Reading a nanobody interface on an acylphosphatase-like protein

The starting design is a nanobody modelled against an acylphosphatase-like domain-containing protein from Alphaproteobacteria. Every structure here is computed, and every statement about binding comes from a prediction of the interface, with nothing measured. Residues are numbered sequentially along each chain, without an antibody numbering scheme.

Target sequence: MDYESGEFGRGGQNLCAVELTYRGTLGEPFVAFAIDRARRLSLNGWISPGPDGVRIAAQGPQAMVDAFEIVCSLGPIQADVREWCRSDLQPGLNRDGFERR

Starting design: EVQLVESGGGLVQPGGSLTLSCAASGFIPDDMIDAWYRQAPGKKRELVAGINGAGKTNYMDSVKGRFTISRDNAKNSVYLQMNSLRAEDTAVYYCATIIFGHEGGGPEDMTLLWGQGTLVTVSS

The predicted pose of the binder on its target:
Amino acid sequence: MDYESGEFGRGGQNLCAVELTYRGTLGEPFVAFAIDRARRLSLNGWISPGPDGVRIAAQGPQAMVDAFEIVCSLGPIQADVREWCRSDLQPGLNRDGFERR
Amino acid sequence: EVQLVESGGGLVQPGGSLTLSCAASGFIPDDMIDAWYRQAPGKKRELVAGINGAGKTNYMDSVKGRFTISRDNAKNSVYLQMNSLRAEDTAVYYCATIIFGHEGGGPEDMTLLWGQGTLVTVSS
């Protein structure tokens, strides 16, 4: 694994886990978008749509988790993300990829 | 190497306005996402606003209606117009750019770049 120099790219694989909650007019397009992006970023975790919004748990390098938060806050063209929140989790999510629950 | 440089921070009274700028000093592909984060002393970074290549924007709840993110692709610059500033907006503001690389997945396909930050102080 090759790390470029710089404050945000240094320090190896700093494992980070977060819970993200998204609300708005999201639908299946948002869920598919989030799964695609999480897998492209090699994040582990899950996504769980519900009546009060879409909950996501994501684990991976800090830079990839931050990138995931940004892309999901905008979502795909078919979704309207009206709000989101992020909270830290202890690392320890299942490493079997990223799955819908 | 691309560098992001923020400017426009300063001291302003409550109710005042500032415009933050974030200029890229190197090549930035058209298919990028820009965002502003902020961090107040003793607090975690929070995502304030974002804008994608198609011009879609989003904002955290506490700044909606007061802040506007925009991009000028000709100048490789992103702006945050901040109006009706409040004391709780005091923070160092950082711009961030996500550059999407070659397809194939993994960390090498996305790069997250950060600026060095610009201080905004809202105080009477």
């Amino acid at each position: 694994m090759d790390y470029e120099s710089g404050e945000f790219g240094r320090g190896g694989q700093n494992l980070c886990a977060v819970e993200l909650t998204y609300r708005g007019t999201l639908g299946e397009p948002f869920v598919a978008f989030a799964i695609d992006r999480a897998r492209r970023l090699s994040l582990n975790g899950w996504i769980s749509p519900g009546p009060d919004g879409v909950r996501i748990a994501a684990q991976g390098p800090q830079a990839m988790v931050d990138a995931f938060e940004i892309v999901c806050s905008l979502g795909p063209i078919q979704a309207d993300v009206r709000e989101w929140c992020r909270s830290d989790l202890q690392p320890g999510l299942n490493r079997d990829g990223f799955e819908r629950r | 190497e691309v560098q992001l440089v923020e400017s426009g921070g300063g001291l302003v009274q409550p109710g005042g306005s500032l415009t933050l700028s974030c200029a890229a000093s190197g090549f930035i592909p058209d298919d990028m996402i820009d965002a502003w984060y902020r961090q107040a002393p003793g607090k975690k970074r929070e995502l304030v606003a974002g804008i994608n290549g198609a011009g879609k924007t989003n904002y955290m709840d506490s700044v909606k209606g007061r802040f506007t993110i925009s991009r000028d692709n000709a100048k490789n610059s992103v702006y945050l117009q901040m109006n009706s500033l409040r004391a709780e907006d005091t923070a160092v503001y950082y711009c961030a750019t996500i550059i999407f690389g070659h397809e194939g997945g993994g960390p090498e396909d996305m790069t997250l770049l950060w600026g060095q930050g610009t201080l905004v102080t809202v105080s009477s």

The nanobody meets the target with its framework as well as its CDR loops. Binder Ala35, Tyr37, Leu47 and Ile98 gather around Ile70 on a target helix. Along that helix, binder Tyr37 hydrogen-bonds to target Glu69, and binder Arg45 forms a salt bridge with target Asp66. In CDR2, Lys56 and Asn58 hydrogen-bond to the target backbone where the helix gives way to a loop and a strand. In CDR3, Pro107 rests on target Met64 and Met110 on target Leu41.

1. D109I, in CDR3, is predicted to improve binding over the starting design. Neither aspartate nor isoleucine keeps a steady contact with the target, so the effect appears indirect. Elsewhere, binder Glu108 gains a salt bridge with target Arg40, and binder Tyr37 settles against target Phe8. Removing a negative charge beside Glu108 may help the loop arrange itself. This variant becomes the best design so far.

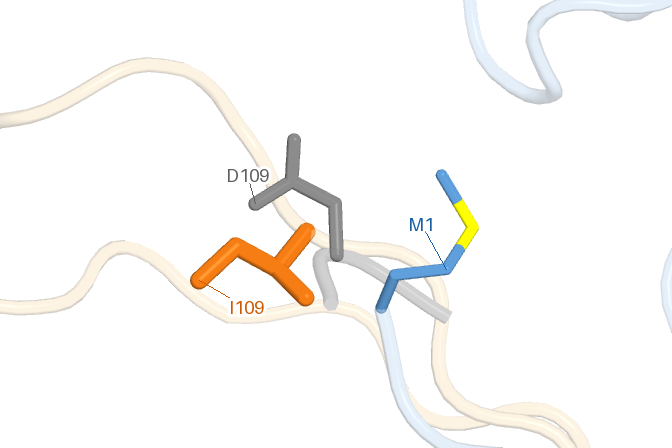
D109I near target Met1, with the old side chain in gray, the new one in orange and the target in blue. Throughout, dashed lines are the polar contacts of just the one model drawn; some don't hold up in repeat predictions, and the text doesn't count them.

2. I109T leaves predicted affinity about where it was. Threonine also has no lasting partner on the target, and a new contact between binder Ile33 and target Leu74 brings no evident benefit. Since a small polar residue serves as well as a hydrophobic one, the earlier gain probably owes more to losing aspartate than to adding isoleucine. Ile109 stays.

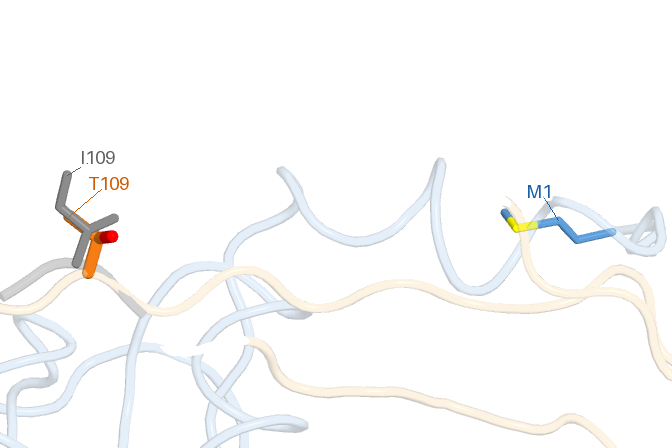
I109T, shown with target Met1.

3. N52D, in CDR2, is favored by the calculation. Both asparagine and the similarly shaped aspartate only graze target Leu74. Elsewhere, binder Tyr37 adds packing against target Glu69, while binder Arg45 comes near target Arg86, a pairing of like charges that would not normally help. These contacts do not clearly explain the gain. Asp52 is carried forward with Ile109.

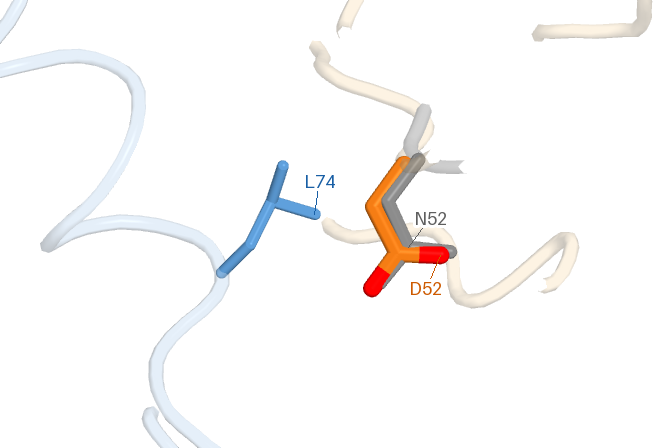
N52D beside target Leu74.

4. With K56L, in CDR2, predicted affinity decreases. The lysine hydrogen-bonds to the backbone of target Leu74, Pro76 and Ala79, whereas leucine only lies against Leu74. Backbone carbonyls at the end of a helix and in the following loop often lack partners, which makes them a natural site for a positively charged hydrogen-bond donor. A hydrophobic contact seems a poor substitute, and Lys56 is retained.

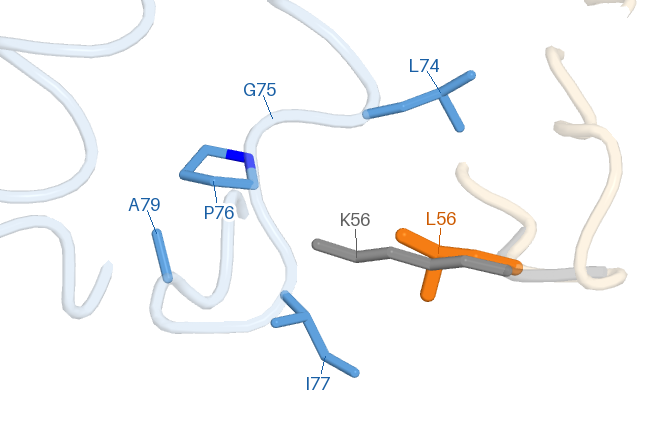
K56L with target Leu74, Gly75, Pro76, Ile77 and Ala79.

5. Predicted affinity increases with M32S/M110T. Position 32, in CDR1, has no stable contact with the target before or after. At position 110, in CDR3, threonine preserves the packing that methionine makes against target Leu41. Each replacement trades a long, flexible side chain for a short polar one, but the contacts reveal no cause for the gain, and neither can be credited alone. Both join the best design so far.

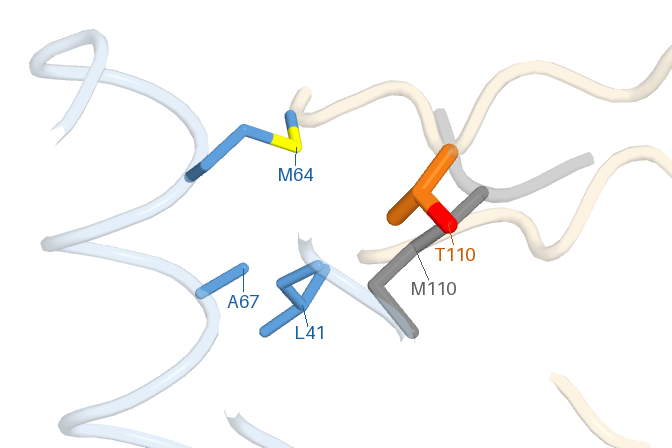
M110T with target Leu41, Met64 and Ala67.

6. T110Y/L113N, both in CDR3, is disfavored by the calculation. Tyrosine stays against target Leu41 and adds a hydrogen bond to target Arg37, while neither residue at 113 holds on to the target. Farther away, target Trp84 loses its backbone hydrogen bond with binder Leu47 and its packing with binder Met60. Those losses may outweigh the local gain, though this variant cannot say which replacement causes them. Neither is kept.

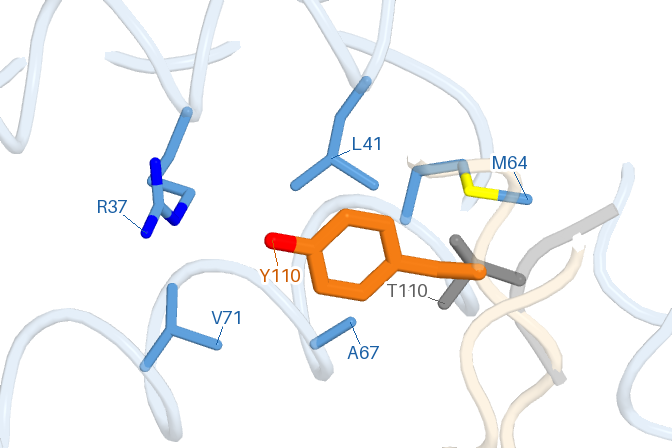
T110Y among target Arg37, Leu41, Met64, Ala67 and Val71.

7. A35I/K56R is predicted to impair binding severely. In CDR1, the small Ala35 sits against target Ile70, and isoleucine reaches target Ala67 as well. Arginine at 56 bonds to the backbone of target Leu74 and Gly75, giving up Pro76 and Ala79. The nanobody shifts, and its Tyr37 loses both the hydrogen bond to target Glu69 and the packing on Ile70. Crowding against the helix is a plausible cause, but the pair does not separate the replacements. Both are dropped.

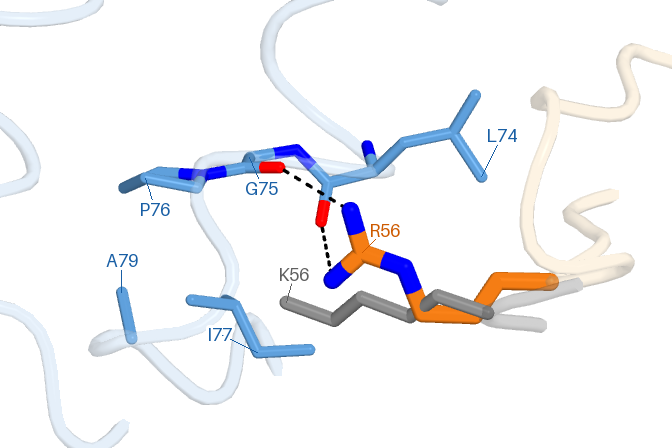
K56R with target Leu74, Gly75, Pro76, Ile77 and Ala79.

8. I98L/T110W, both in CDR3, makes little difference to predicted binding. Leucine at 98 keeps the contact with target Ala67 but loses Ile70. Tryptophan at 110 spreads beyond target Leu41 to Arg37 and Arg40, and the backbone hydrogen bond between binder Leu47 and target Trp84 disappears. Gains and losses may cancel, or each may be minor. The best design so far is unchanged.

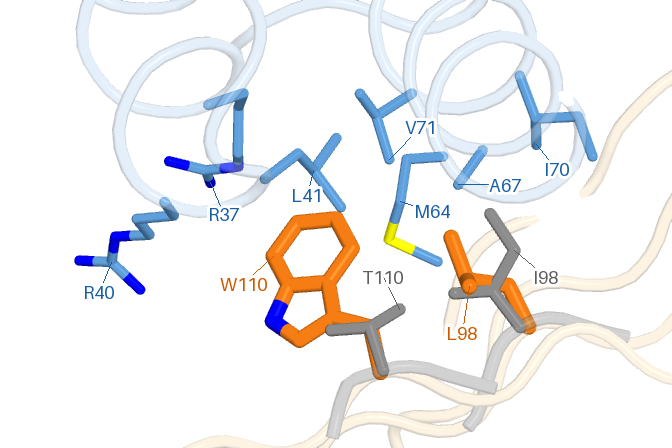
I98L/T110W with target Arg37, Arg40, Leu41, Met64, Ala67, Ile70 and Val71.

9. The calculation neither favors nor disfavors T57K/T110Y. Position 57, in CDR2, only brushes target Leu74 as either threonine or lysine. Tyrosine at 110 keeps the contact with target Leu41 and adds Met64. Because tyrosine is tolerated here, L113N becomes the likelier source of the decline in variant 6, although the different partner replacements leave that uncertain. Thr57 and Thr110 remain.

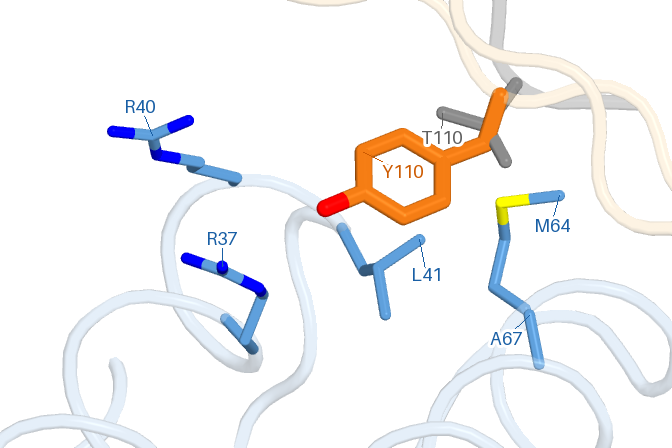
T110Y with target Arg37, Arg40, Leu41, Met64 and Ala67.

10. L112F, in CDR3, sharply decreases predicted affinity. Leucine rests on target Ala63 and Asp66, and the larger ring extends along the same helix to Ala67 and Ile70. The binder moves, its Tyr37 loses the hydrogen bond to target Glu69, and target Trp84 loses the Leu47 backbone bond and Met60 packing from the binder. The ring apparently makes room for itself at the expense of the framework's fit. Leu112 stays.

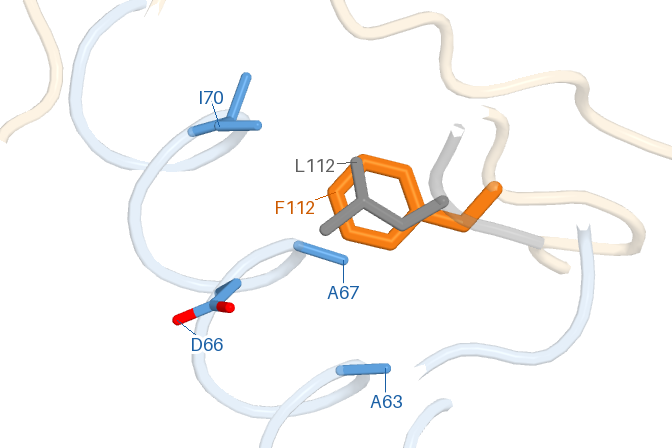
L112F against target Ala63, Asp66, Ala67 and Ile70.

11. N58D/F100Y is strongly disfavored by the calculation. Binder Asn58 hydrogen-bonds to the backbone of target Ser73 and Val81 and lies against Trp84, whereas aspartate merely touches Ser73. The binder's Leu47 backbone bond and Met60 packing with Trp84 also go. Position 100, in CDR3, skims target Arg37 and Val71 with either ring. The contacts point toward N58D, since aspartate cannot donate hydrogen bonds as an amide does, but that replacement is not isolated. Neither is adopted.

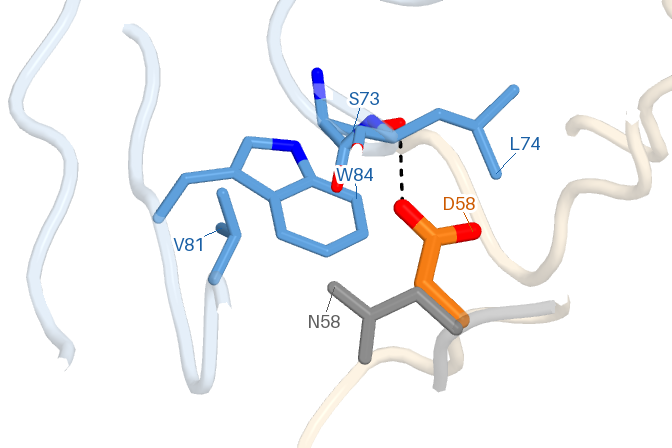
N58D with target Ser73, Leu74, Val81 and Trp84.

12. Predicted affinity holds steady with T57E. Glutamate, like threonine, makes only glancing contact with target Leu74. Together with the lysine in variant 9, this suggests that position 57 accepts either charge, even though its neighbors on both sides bond to the target backbone. The best design so far keeps Thr57.

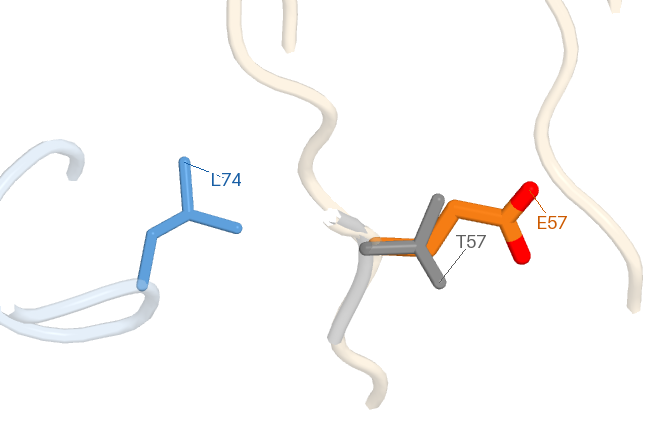
T57E beside target Leu74.

13. K56D/L113R brings a large decrease in predicted affinity. Aspartate loses the lysine's hydrogen bonds to the backbone of target Leu74, Pro76 and Ala79, and scarcely reaches Leu74. A short, negative side chain is a poor match for carbonyl oxygens, which fits the reading of variant 4. Position 113 has no steady target contact as leucine or arginine, but an indirect cost there cannot be excluded. The pair is set aside.

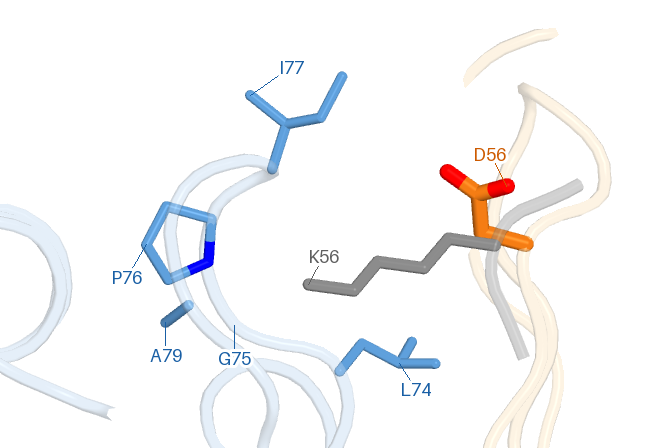
K56D with target Leu74, Gly75, Pro76, Ile77 and Ala79.

14. G50Q, in CDR2, is predicted to impair binding greatly. Glycine hardly meets target Leu74, while glutamine presses against Ile70 and Leu74 and hydrogen-bonds to Ser73. Despite those additions, the nanobody is displaced, and its Leu47 backbone bond and Met60 packing with target Trp84 are lost. Having no side chain here probably lets the binder lie close to the helix. Gly50 is retained.

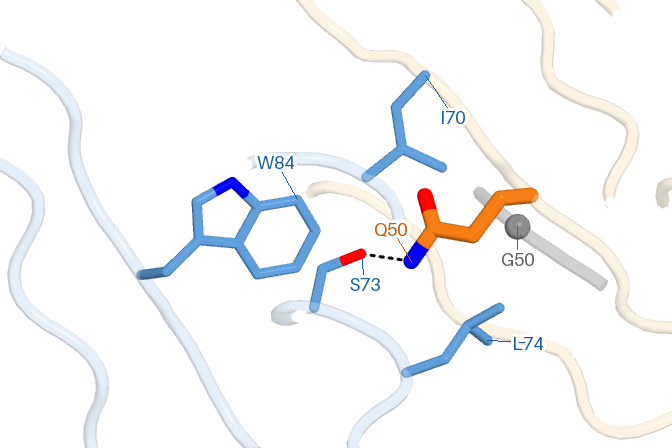
G50Q among target Ile70, Ser73, Leu74 and Trp84.

15. K56R on its own leaves predicted binding essentially unchanged. In place of the lysine's bonds to target Leu74, Pro76 and Ala79, arginine bonds to the backbone of Leu74 and Gly75 and leans on Ile77. The site seems to accept either long, positive donor. This also implicates A35I, alone or in combination, in the large decline of variant 7. With nothing gained, Lys56 stays.

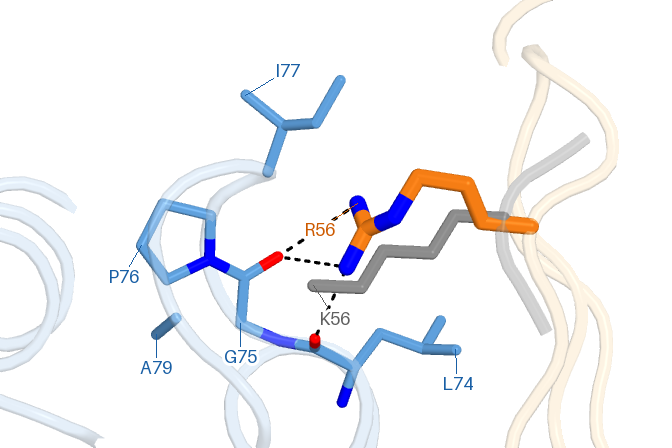
K56R alongside target Leu74, Gly75, Pro76, Ile77 and Ala79.

16. The calculation strongly disfavors L112Y. Tyrosine keeps the leucine's contacts with target Ala63 and Asp66 and adds Ile70, but the binder again loses its Leu47 backbone bond and Met60 packing with target Trp84. Phenylalanine fares similarly, so the likely problem is the bulky ring they share. The replacement is not carried forward.

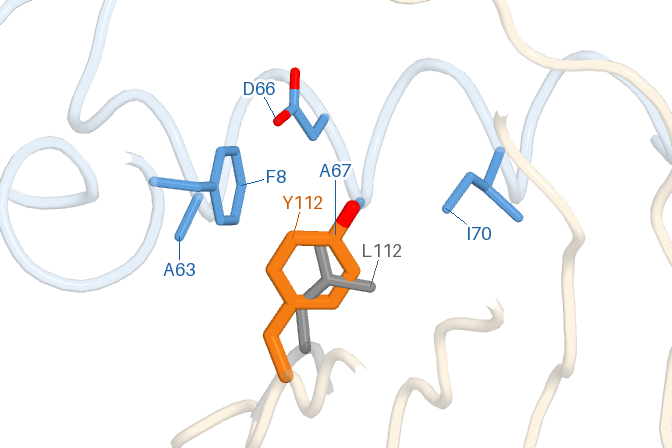
L112Y with target Phe8, Ala63, Asp66, Ala67 and Ile70.

17. F100D, in CDR3, has no appreciable effect on predicted affinity. Phenylalanine only skims target Arg37 and Val71, while aspartate forms salt bridges with target Arg37 and Arg40. Meanwhile, binder Leu112 loses its contact with target Asp66. That loss may offset the new pairing, and surface salt bridges often yield little because their charges are already well solvated by water. Phe100 remains.

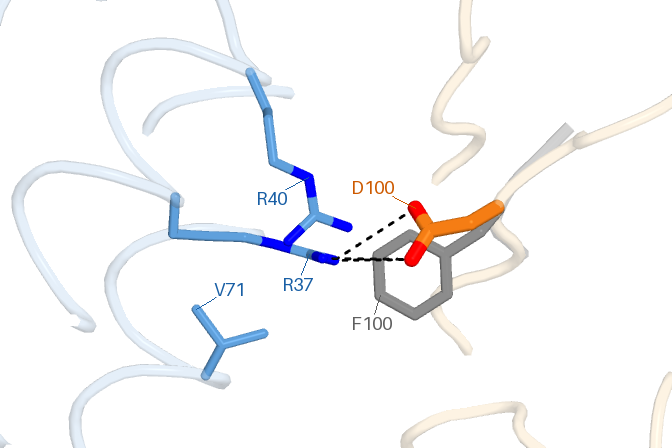
F100D with target Arg37, Arg40 and Val71.

The best design overall is variant 5, which carries M32S/N52D/D109I/M110T. Its predicted affinity is far above that of the starting design, and its interface is modelled with confidence.

Final design: EVQLVESGGGLVQPGGSLTLSCAASGFIPDDSIDAWYRQAPGKKRELVAGIDGAGKTNYMDSVKGRFTISRDNAKNSVYLQMNSLRAEDTAVYYCATIIFGHEGGGPEITTLLWGQGTLVTVSS

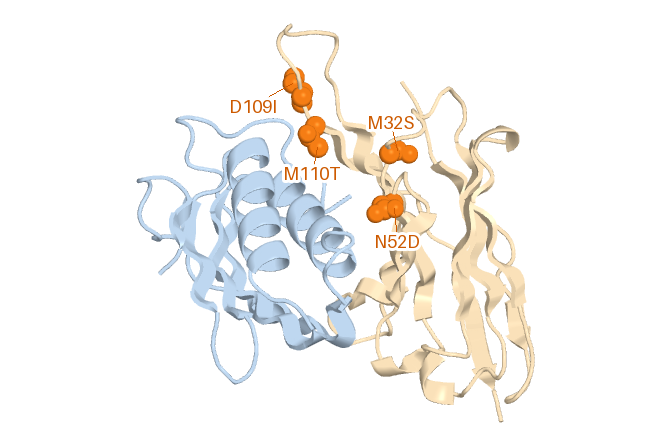
The final complex, with the target in pale blue, the binder in pale orange and the side chains that differ from the start as orange spheres.

The predictions favor a binder that fits closely against the target helix around Ile70 and also reaches the strand carrying Trp84. Binder Ala35, Tyr37, Leu47 and Ile98 cover Ile70, with Tyr37 bonding to target Glu69 and Leu112 resting on target Ala63 and Asp66. Binder Leu47 and Met60 hold Trp84, while the positive framework residues Lys44 and Arg45 pair with target Asp88 and Asp66. This close fit appears to call for glycine at binder position 50, leucine in preference to an aromatic ring at 112, and probably a small residue at 35.

Along the target's exposed backbone, the predictions favor hydrogen-bond donors: lysine or arginine at binder position 56 and, on less direct evidence, asparagine at 58. They also favor aspartate at 52, an uncharged residue at 109, and Ser32 together with Thr110, although direct contacts explain little of those gains. Binder positions 57, 100 and 110 tolerate varied side chains, while Leu113 is safest left alone, since both variants that replace it are disfavored. The main things to avoid are removing the donors that reach the target backbone and adding bulk against the central helix, where new local contacts come with a poorer predicted fit across the rest of the interface.